# Designing a nanobody against the flagellar export chaperone FliS

The target is FliS from Microbacteriaceae: MPTAAQTYRDNAILSASPSRLLTMLYDRLLLDLNTAKDALDAGDLAVADYRLTHAVDILSALAGSLRLDVWNAAESLLGLYIYVSNALIHCRVTRDVTLVIEAVALLEPLRQAWHQAADSLSAGTSWEVDAADDNSEVVAIA

The starting nanobody, numbered sequentially along its chain: QVQLVESGGGLVQPGRSLRLSCAASGYTIRGKIMAWYRQAPGKQRELVASIAGEDIIDYADSVKGRFTISRDNGKNTVYLQMNSLKPEDTAVYYCNVLFHDYWGQGTQVTVSS

Predicted starting complex, target first:
């Protein structure tokens, strides 16, 4: 027989969760970048341009989700998102695949961190809301 | 200055459709994650659908296959097409900029025979 706390958590899991969307965004972002890399290597510039543009759109959504007035780490994340966005835009002009390789290297650790955070939320309440300015609070709460 | 105004709610019979609109002003929705929430009487507010970019879309399991979220960045508007409506869809529906505290006043949807 489920407890009241378990019933509440199950209902939150059954509803679309903001943390699920963030992991989906990162998964799609890295998929776009790896697809663009393969397309550039194959000379398929139409696919490369589409994927690079879609990746920039995802980065814009991630940047727009940041609470700059609340999170002390948000400015660092914004800077990273802007840096990568500019690199991808530049890649559409130069066709320099190393810009995409660098973007993957910078973003893959964040993707892993969001998956770990999402796993922690499935096991409990929001992970690491406690101290004040942690990104995990933002992941858990809209 | 940010305003989100929901419209399109109403009283409908089960199995019918409604289309909700959320017009934003004082805030540009292009590049933002937009969401629809709903709150039934005596229930907690729940996330119904969210859209990032043009095609990264997530739905609550209870509405998958029946509801479609979309956006028109040129009109600064988000939509929720609700098909095959059921009595359990009865709620006040709210538009939201996900992760931000920008909410509309909501539009009532009532599904009753």
């Amino acid at each position: 027989m489920p407890t009241a706390a378990q019933t509440y958590r199950d209902n939150a899991i059954l509803s679309a969760s903001p943390s699920r969307l963030l992991t989906m965004l990162y998964d799609r972002l890295l998929l776009d970048l790896n697809t663009a890399k393969d397309a550039l290597d194959a000379g398929d510039l139409a696919v490369a341009d589409y994927r690079l543009t879609h990746a920039v759109d995802i980065l814009s959504a991630l940047a727009g989700s940041l609470r700059l007035d609340v999170w002390n780490a948000a400015e660092s994340l914004l800077g990273l998102y802007i840096y990568v966005s500019n690199a991808l835009i530049h890649c559409r002009v130069t066709r320099d695949v190393t810009l995409v390789i660098e973007a993957v290297a910078l973003l893959e650790p964040l993707r892993q961190a969001w998956h770990q955070a999402a796993d922690s939320l499935s096991a409990g309440t929001s992970w690491e809301v406690d101290a004040a300015d942690d990104n995990s609070e933002v992941v858990a709460i809209a | 200055q940010v305003q989100l105004v929901e419209s399109g709610g109403g009283l409908v019979q089960p199995g019918r459709s409604l289309r909700l609109s959320c017009a934003a002003s004082g805030y540009t929705i292009r590049g933002k994650i937009m969401a629809w929430y709903r709150q039934a009487p005596g229930k907690q507010r729940e996330l119904v659908a969210s859209i990032a970019g043009e095609d990264i879309i997530d739905y609550a399991d209870s509405v998958k296959g029946r509801f479609t979220i979309s956006r028109d960045n040129g009109k600064n508007t988000v939509y929720l097409q609700m098909n095959s409506l059921k009595p359990e869809d009865t709620a006040v529906y709210y538009c939201n900029v996900l992760f931000h505290d920008y909410w509309g006043q909501g539009t009532q949807v009532t599904v009753s025979s």

Every structure and binding outcome described here is computed, not measured.

## Round 1

The binder receives Lys32Gln in CDR1, Ser50Ile in CDR2 and Leu98Thr in CDR3. The original residues only graze the target: Lys32 at Gly64, Ser50 at Leu21, and Leu98 at Pro18 and Leu21.

With these swaps, predicted affinity falls sharply, and the starting design remains the parent. Ile50 packs against the target's Leu21 and Met24, Thr98 meets Leu21, and Gln32 brushes Gly64 and Ser65. The pose also shifts, bringing the binder's Ile33 onto the target's Leu25. The added packing may come at the cost of a poorer overall fit.

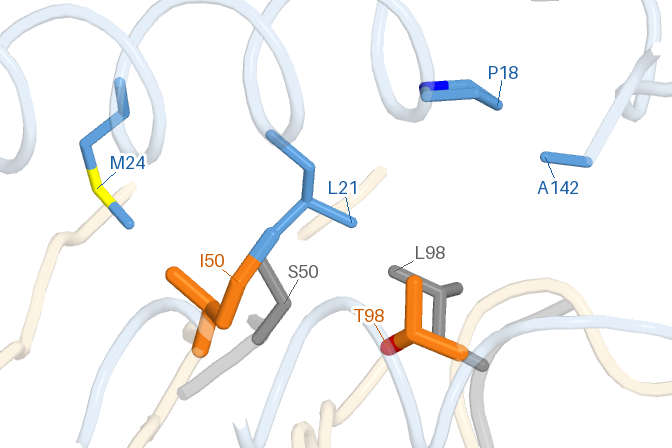
Ser50Ile and Leu98Thr near the target's Pro18, Leu21 and Met24, with old side chains in gray, new ones in orange and target residues in blue. Throughout, dashed lines are the polar contacts of just the one model drawn; some don't hold up in repeat predictions, and the text doesn't count them.

## Round 2

The swaps are Ile56Thr in CDR2 and Phe99Tyr in CDR3. Ile56 lies against the target's Leu25, Arg28, His54 and Ile58. Phe99 rests on its Pro18, Leu22 and Ser65 and makes a backbone hydrogen bond to Arg67.

This variant is dropped, as it is predicted to bind far worse. No reliable pose emerges. Both swaps put a hydroxyl into largely nonpolar surroundings, where it may lose its water without finding a new partner.

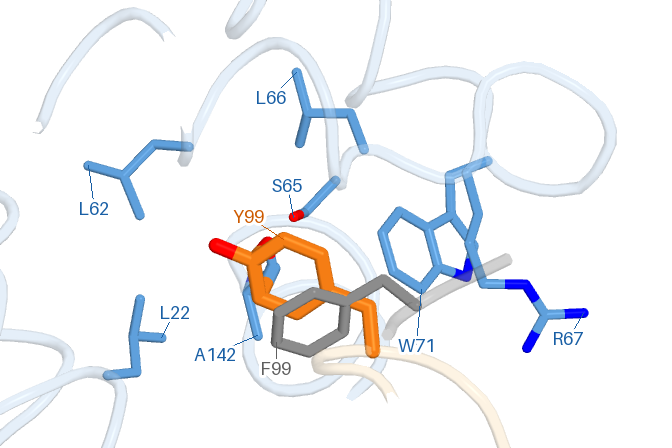
Phe99Tyr with the target's Leu22, Ser65, Arg67 and Trp71.

## Round 3

CDR1 takes Gly31Phe and Lys32Gln. Gly31 has only glancing contact with the target's Ser60 and Ala61, as Lys32 does with Gly64.

With both in place, the binder plausibly binds better, according to the prediction, and becomes the parent. Phe31 packs on the target's Ser60 and Gln32 settles against Gly64, although the binder's Ile33 leaves Ala61. Small residues leave this stretch of target helix exposed, so a ring and a neutral side chain may cover it well. Neither swap can be credited alone.

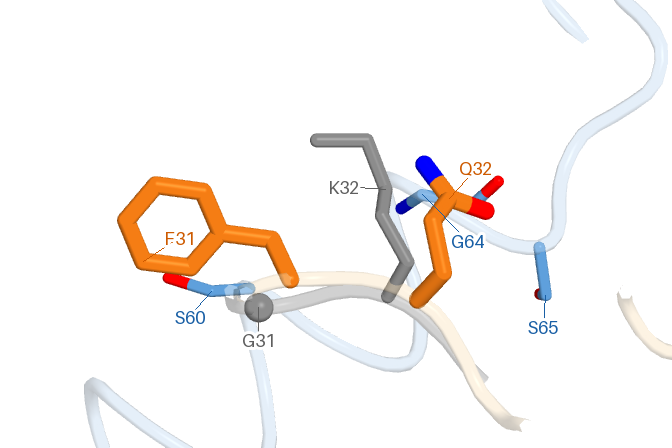
Gly31Phe and Lys32Gln beside the target's Ser60, Gly64 and Ser65.

## Round 4

Ser50Pro and Asp58Trp in CDR2 accompany His100Tyr in CDR3. Ser50 skims the target's Leu21, while Asp58 lies against Arg20 and Met24 and forms a salt bridge with the arginine. His100 rests on the target's Arg67 and hydrogen-bonds to the backbone of Gly64.

The predicted effect is a severe impairment, so the parent stays. The binder cannot be placed with confidence. Tryptophan cannot form the salt bridge, tyrosine may miss the hydrogen bond, and proline may distort the binder's strand.

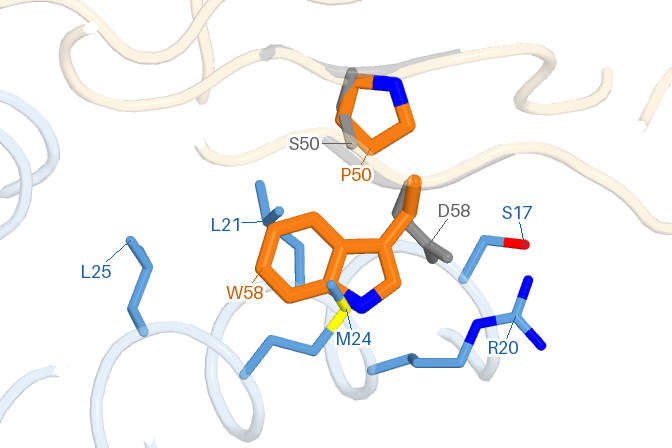
Asp58Trp and Ser50Pro laid onto the parent's pose, near the target's Arg20, Leu21 and Met24.

## Round 5

This round combines Ile56Ala, Phe99Ala and, in CDR3, Asp101Asn. In the parent, Ile56 covers the target's Leu25, Arg28 and Ile58, Phe99 covers Pro18, Leu22 and Ser65, and Asp101 just reaches Arg67.

Computed affinity drops steeply, and the parent is kept. The pose becomes uncertain. The alanines strip away much nonpolar surface, a likely cause, though losing a negative charge near the target's Arg67 could contribute.

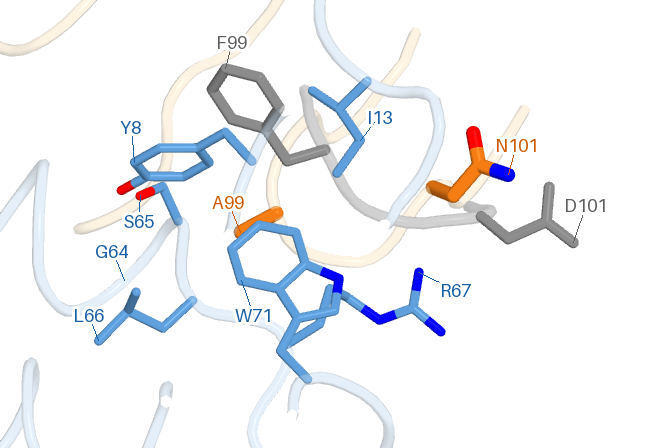
Phe99Ala and Asp101Asn laid onto the parent's pose, with the target's Ser65, Arg67 and Trp71.

## Round 6

The single swap is Tyr59Gly in CDR2. Tyr59 engages the target through a backbone hydrogen bond to Arg20.

The variant is predicted to bind worse and is set aside. Gly59 keeps the hydrogen bond, so the contacts do not explain the loss. Glycine may loosen the strand, or the tyrosine ring may support the nanobody's own fold.

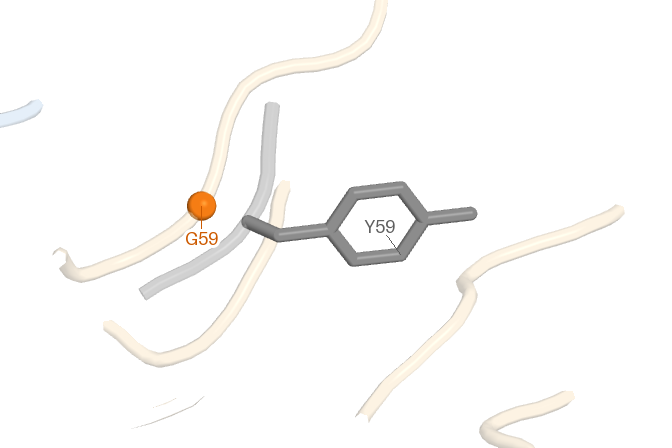
Tyr59Gly, with no target residue close enough to be drawn.

## Round 7

CDR2 receives Asp55Glu and Asp58Asn. Asp55 forms a salt bridge with the target's Arg28 and a hydrogen bond with His54, while Asp58 pairs with Arg20.

With these in place, the modelled binder appears much weaker, and the parent stands. No dependable pose is found. Glutamate keeps the charge but lengthens the reach, whereas asparagine keeps the size but loses the charge. Either could upset an arginine pairing.

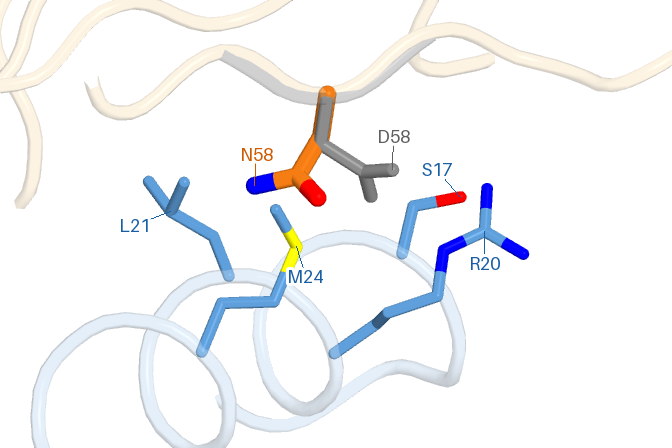
Asp58Asn laid onto the parent's pose, near the target's Ser17, Arg20, Leu21 and Met24.

## Round 8

The swaps are Ile57Leu in CDR2, Leu98Phe and Phe99Asn. Ile57 and Leu98 lightly touch the target's Met24 and Leu21, respectively, while Phe99 occupies the patch formed by Pro18, Leu22 and Ser65.

A large impairment is predicted, and none of the swaps is kept. Phe98 takes over that patch and also meets the target's Leu21. Asn99 rests on Ser65 and hydrogen-bonds to its backbone, and Leu57 makes no lasting contact. The pose shifts, and the binder's Asp55 loses its salt bridge to the target's Arg28. Moving the ring by one position seems to pull CDR2 out of alignment.

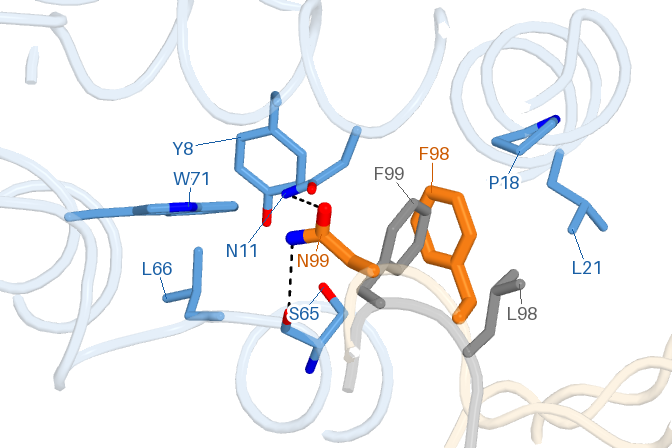
Phe99Asn and Leu98Phe with the target's Pro18, Leu21, Ser65 and Trp71.

## Round 9

Ile56Val and Phe99Leu alter the binder residues that lie on the target's Leu25 and Ile58, and on its Pro18 and Leu22, respectively.

Expected affinity falls a long way, leaving the parent unchanged. The complex has no well-defined pose. Both replacements are hydrophobic but smaller, suggesting that size and shape matter at one or both sites.

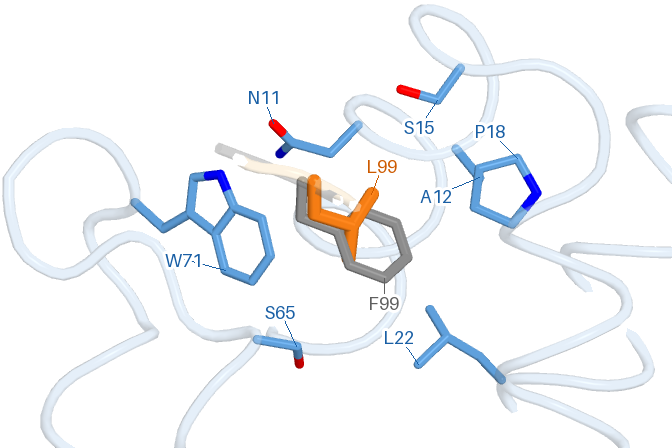
Phe99Leu with the target's Pro18, Leu22, Ser65 and Trp71.

## Round 10

Phe31Pro replaces the CDR1 ring that sits on the target's Ser60.

This variant is discarded, with weaker binding predicted. Pro31 only brushes the target's Ser60 and Ala61, much as glycine did. The result supports a role for the ring's packing, although proline may also constrain the loop.

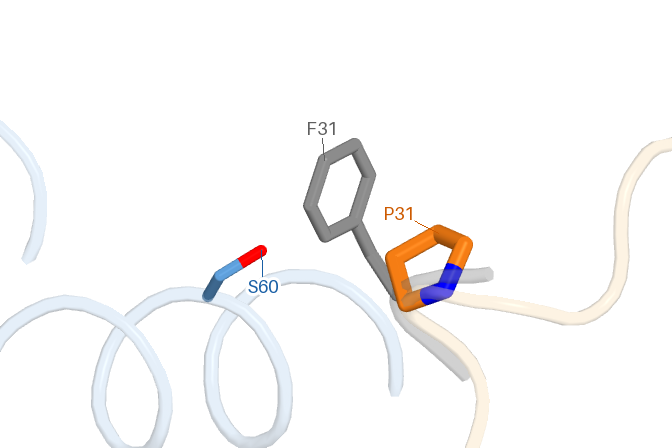
Phe31Pro beside the target's Ser60.

## Round 11

Ala52Phe in CDR2 is paired with Phe99Lys. Ala52 sits against the target's Leu25, and Phe99 against Pro18, Leu22 and Ser65.

With this pair, the model suggests far poorer binding, and the parent is retained. The binder's placement is unresolved. A ring may not fit where alanine already touches the target, and lysine brings a positive charge to a nonpolar patch near the target's Arg67.

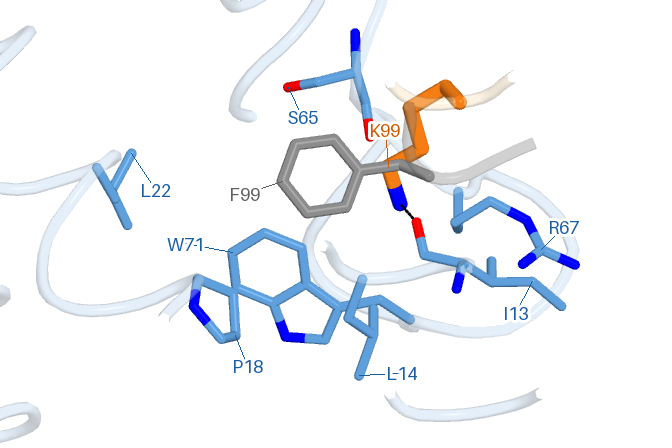
Phe99Lys with the target's Pro18, Leu22, Arg67 and Trp71.

## Round 12

The swap is Gly53Leu in CDR2, where glycine has no persistent contact with the target.

The prediction is an improvement, and the variant becomes the parent. Leu53 packs against the target's His54, Asp57 and Ile58, and the binder's Asp55 now packs on His54 as well. The gain belongs to this swap alone, probably because leucine covers unused helix surface beside the existing contacts.

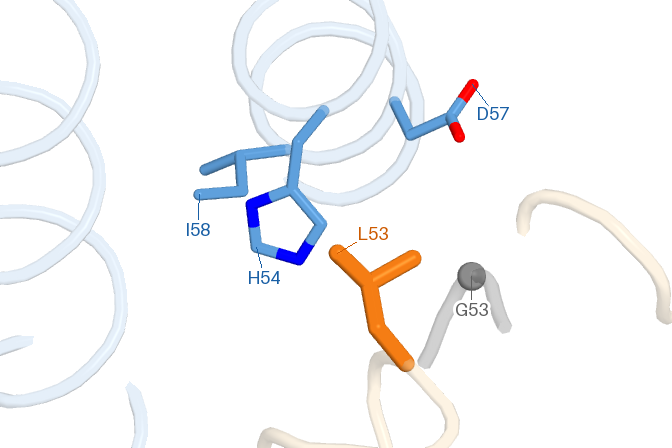
Gly53Leu with the target's His54, Asp57 and Ile58.

## Round 13

Ile33Tyr in CDR1 joins Ile56Thr. Ile33 rests on the target's Leu21, and Ile56 on Leu25, Arg28 and Ile58.

Predicted affinity declines sharply, so the parent carries on. No trustworthy pose results. Tyrosine may crowd the target's Leu21, while threonine offers less nonpolar surface than isoleucine. Ile56Thr also appears in round 2, which makes it a suspect without isolating it.

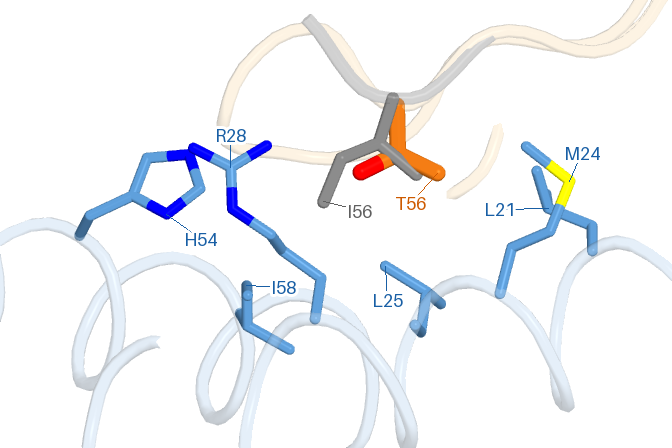
Ile56Thr laid onto the parent's pose, near the target's Leu25, Arg28, His54 and Ile58.

## Round 14

The swaps are Ser50Ile, Glu54Pro in CDR2, and Leu98Thr. Ser50 grazes the target's Leu21, Glu54 has no stable contact, and Leu98 now packs on Pro18.

This variant is kept as the new parent, with better binding predicted. Ile50 packs on the target's Pro18 and Leu21, Thr98 holds on to Pro18, and Pro54 makes no regular contact. The binder's Ile56 gains the target's Met24, while Leu47 leaves Pro18 and Tyr59 loses its hydrogen bond to Arg20.

Ser50Ile and Leu98Thr were also part of the setback in round 1, so their value seems to depend on context. Here Phe31 and Leu53 may steady the pose, and Pro54 may stiffen the loop or help by removing a negative charge.

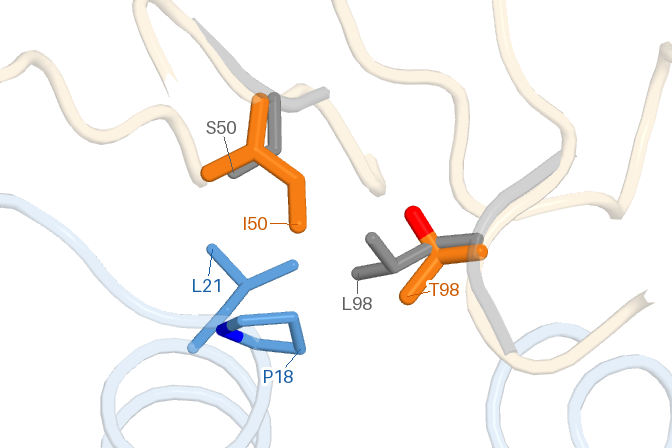
Ser50Ile and Leu98Thr with the target's Pro18 and Leu21.

## Round 15

CDR2 takes Leu53Val and Asp58Glu. Leu53 spans the target's His54, Asp57 and Ile58, and Asp58 lies against Met24 and pairs with Arg20.

With both in place, the binder is expected to bind much worse, and the parent stays. Val53 reaches only the target's Asp57, while Glu58 keeps Met24 but loses the salt bridge. The binder's Ile50 and Phe99 also lose the target's Pro18 and Trp71, respectively. Valine appears too short and glutamate too long, though their effects cannot be separated.

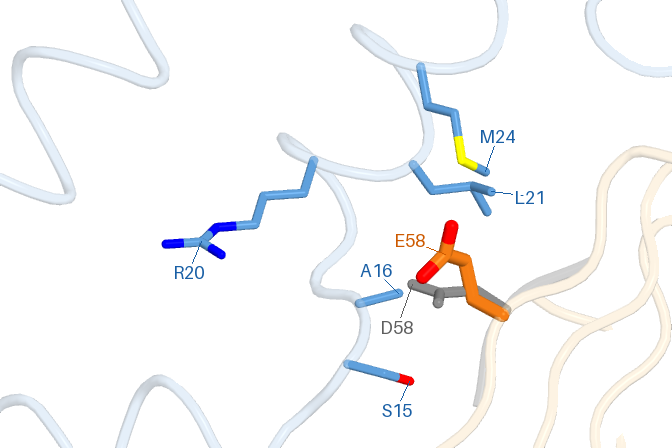
Asp58Glu with the target's Arg20, Leu21 and Met24.

## The best design

The round 14 design is the best overall, with a confidently modelled interface and far better predicted binding than the start. It carries Gly31Phe, Lys32Gln, Ser50Ile, Gly53Leu, Glu54Pro and Leu98Thr.

Its sequence is: QVQLVESGGGLVQPGRSLRLSCAASGYTIRFQIMAWYRQAPGKQRELVAIIALPDIIDYADSVKGRFTISRDNGKNTVYLQMNSLKPEDTAVYYCNVTFHDYWGQGTQVTVSS

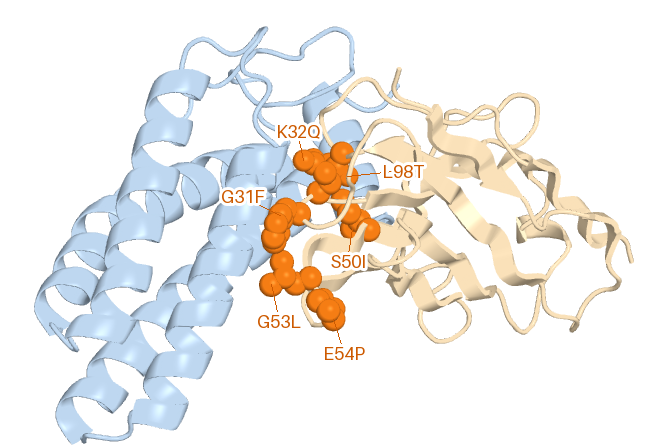
The final complex, with the target in pale blue, the binder in pale orange and side chains that differ from the start as orange spheres.

## What FliS wants from a binder

The predictions favor closely fitted nonpolar side chains on the target's helices. The binder's Phe99 covers the target's Pro18, Leu22, Ser65 and Trp71, and Ile56 covers Met24, Leu25, Arg28 and Ile58. Between them, the binder's Ile33, Ile50 and small Ala52 meet the target's Leu21 and Leu25.

Around this core, they favor short acidic side chains, with the binder's Asp55 facing the target's Arg28 and Asp58 facing Arg20. The binder's His100 adds a hydrogen bond to the backbone of the target's Gly64. Gains come at positions that began with little or no contact, most clearly with leucine at binder position 53, and probably with phenylalanine at 31.

The predictions argue against shrinking Ile56 or Phe99, making either more polar, or changing the length or charge of the aspartates, although each of these was tested only alongside other swaps. Proline at binder position 31 and glycine at 59 are each disfavored on their own. Added packing is best avoided when it shifts the pose and disturbs the contacts already in place.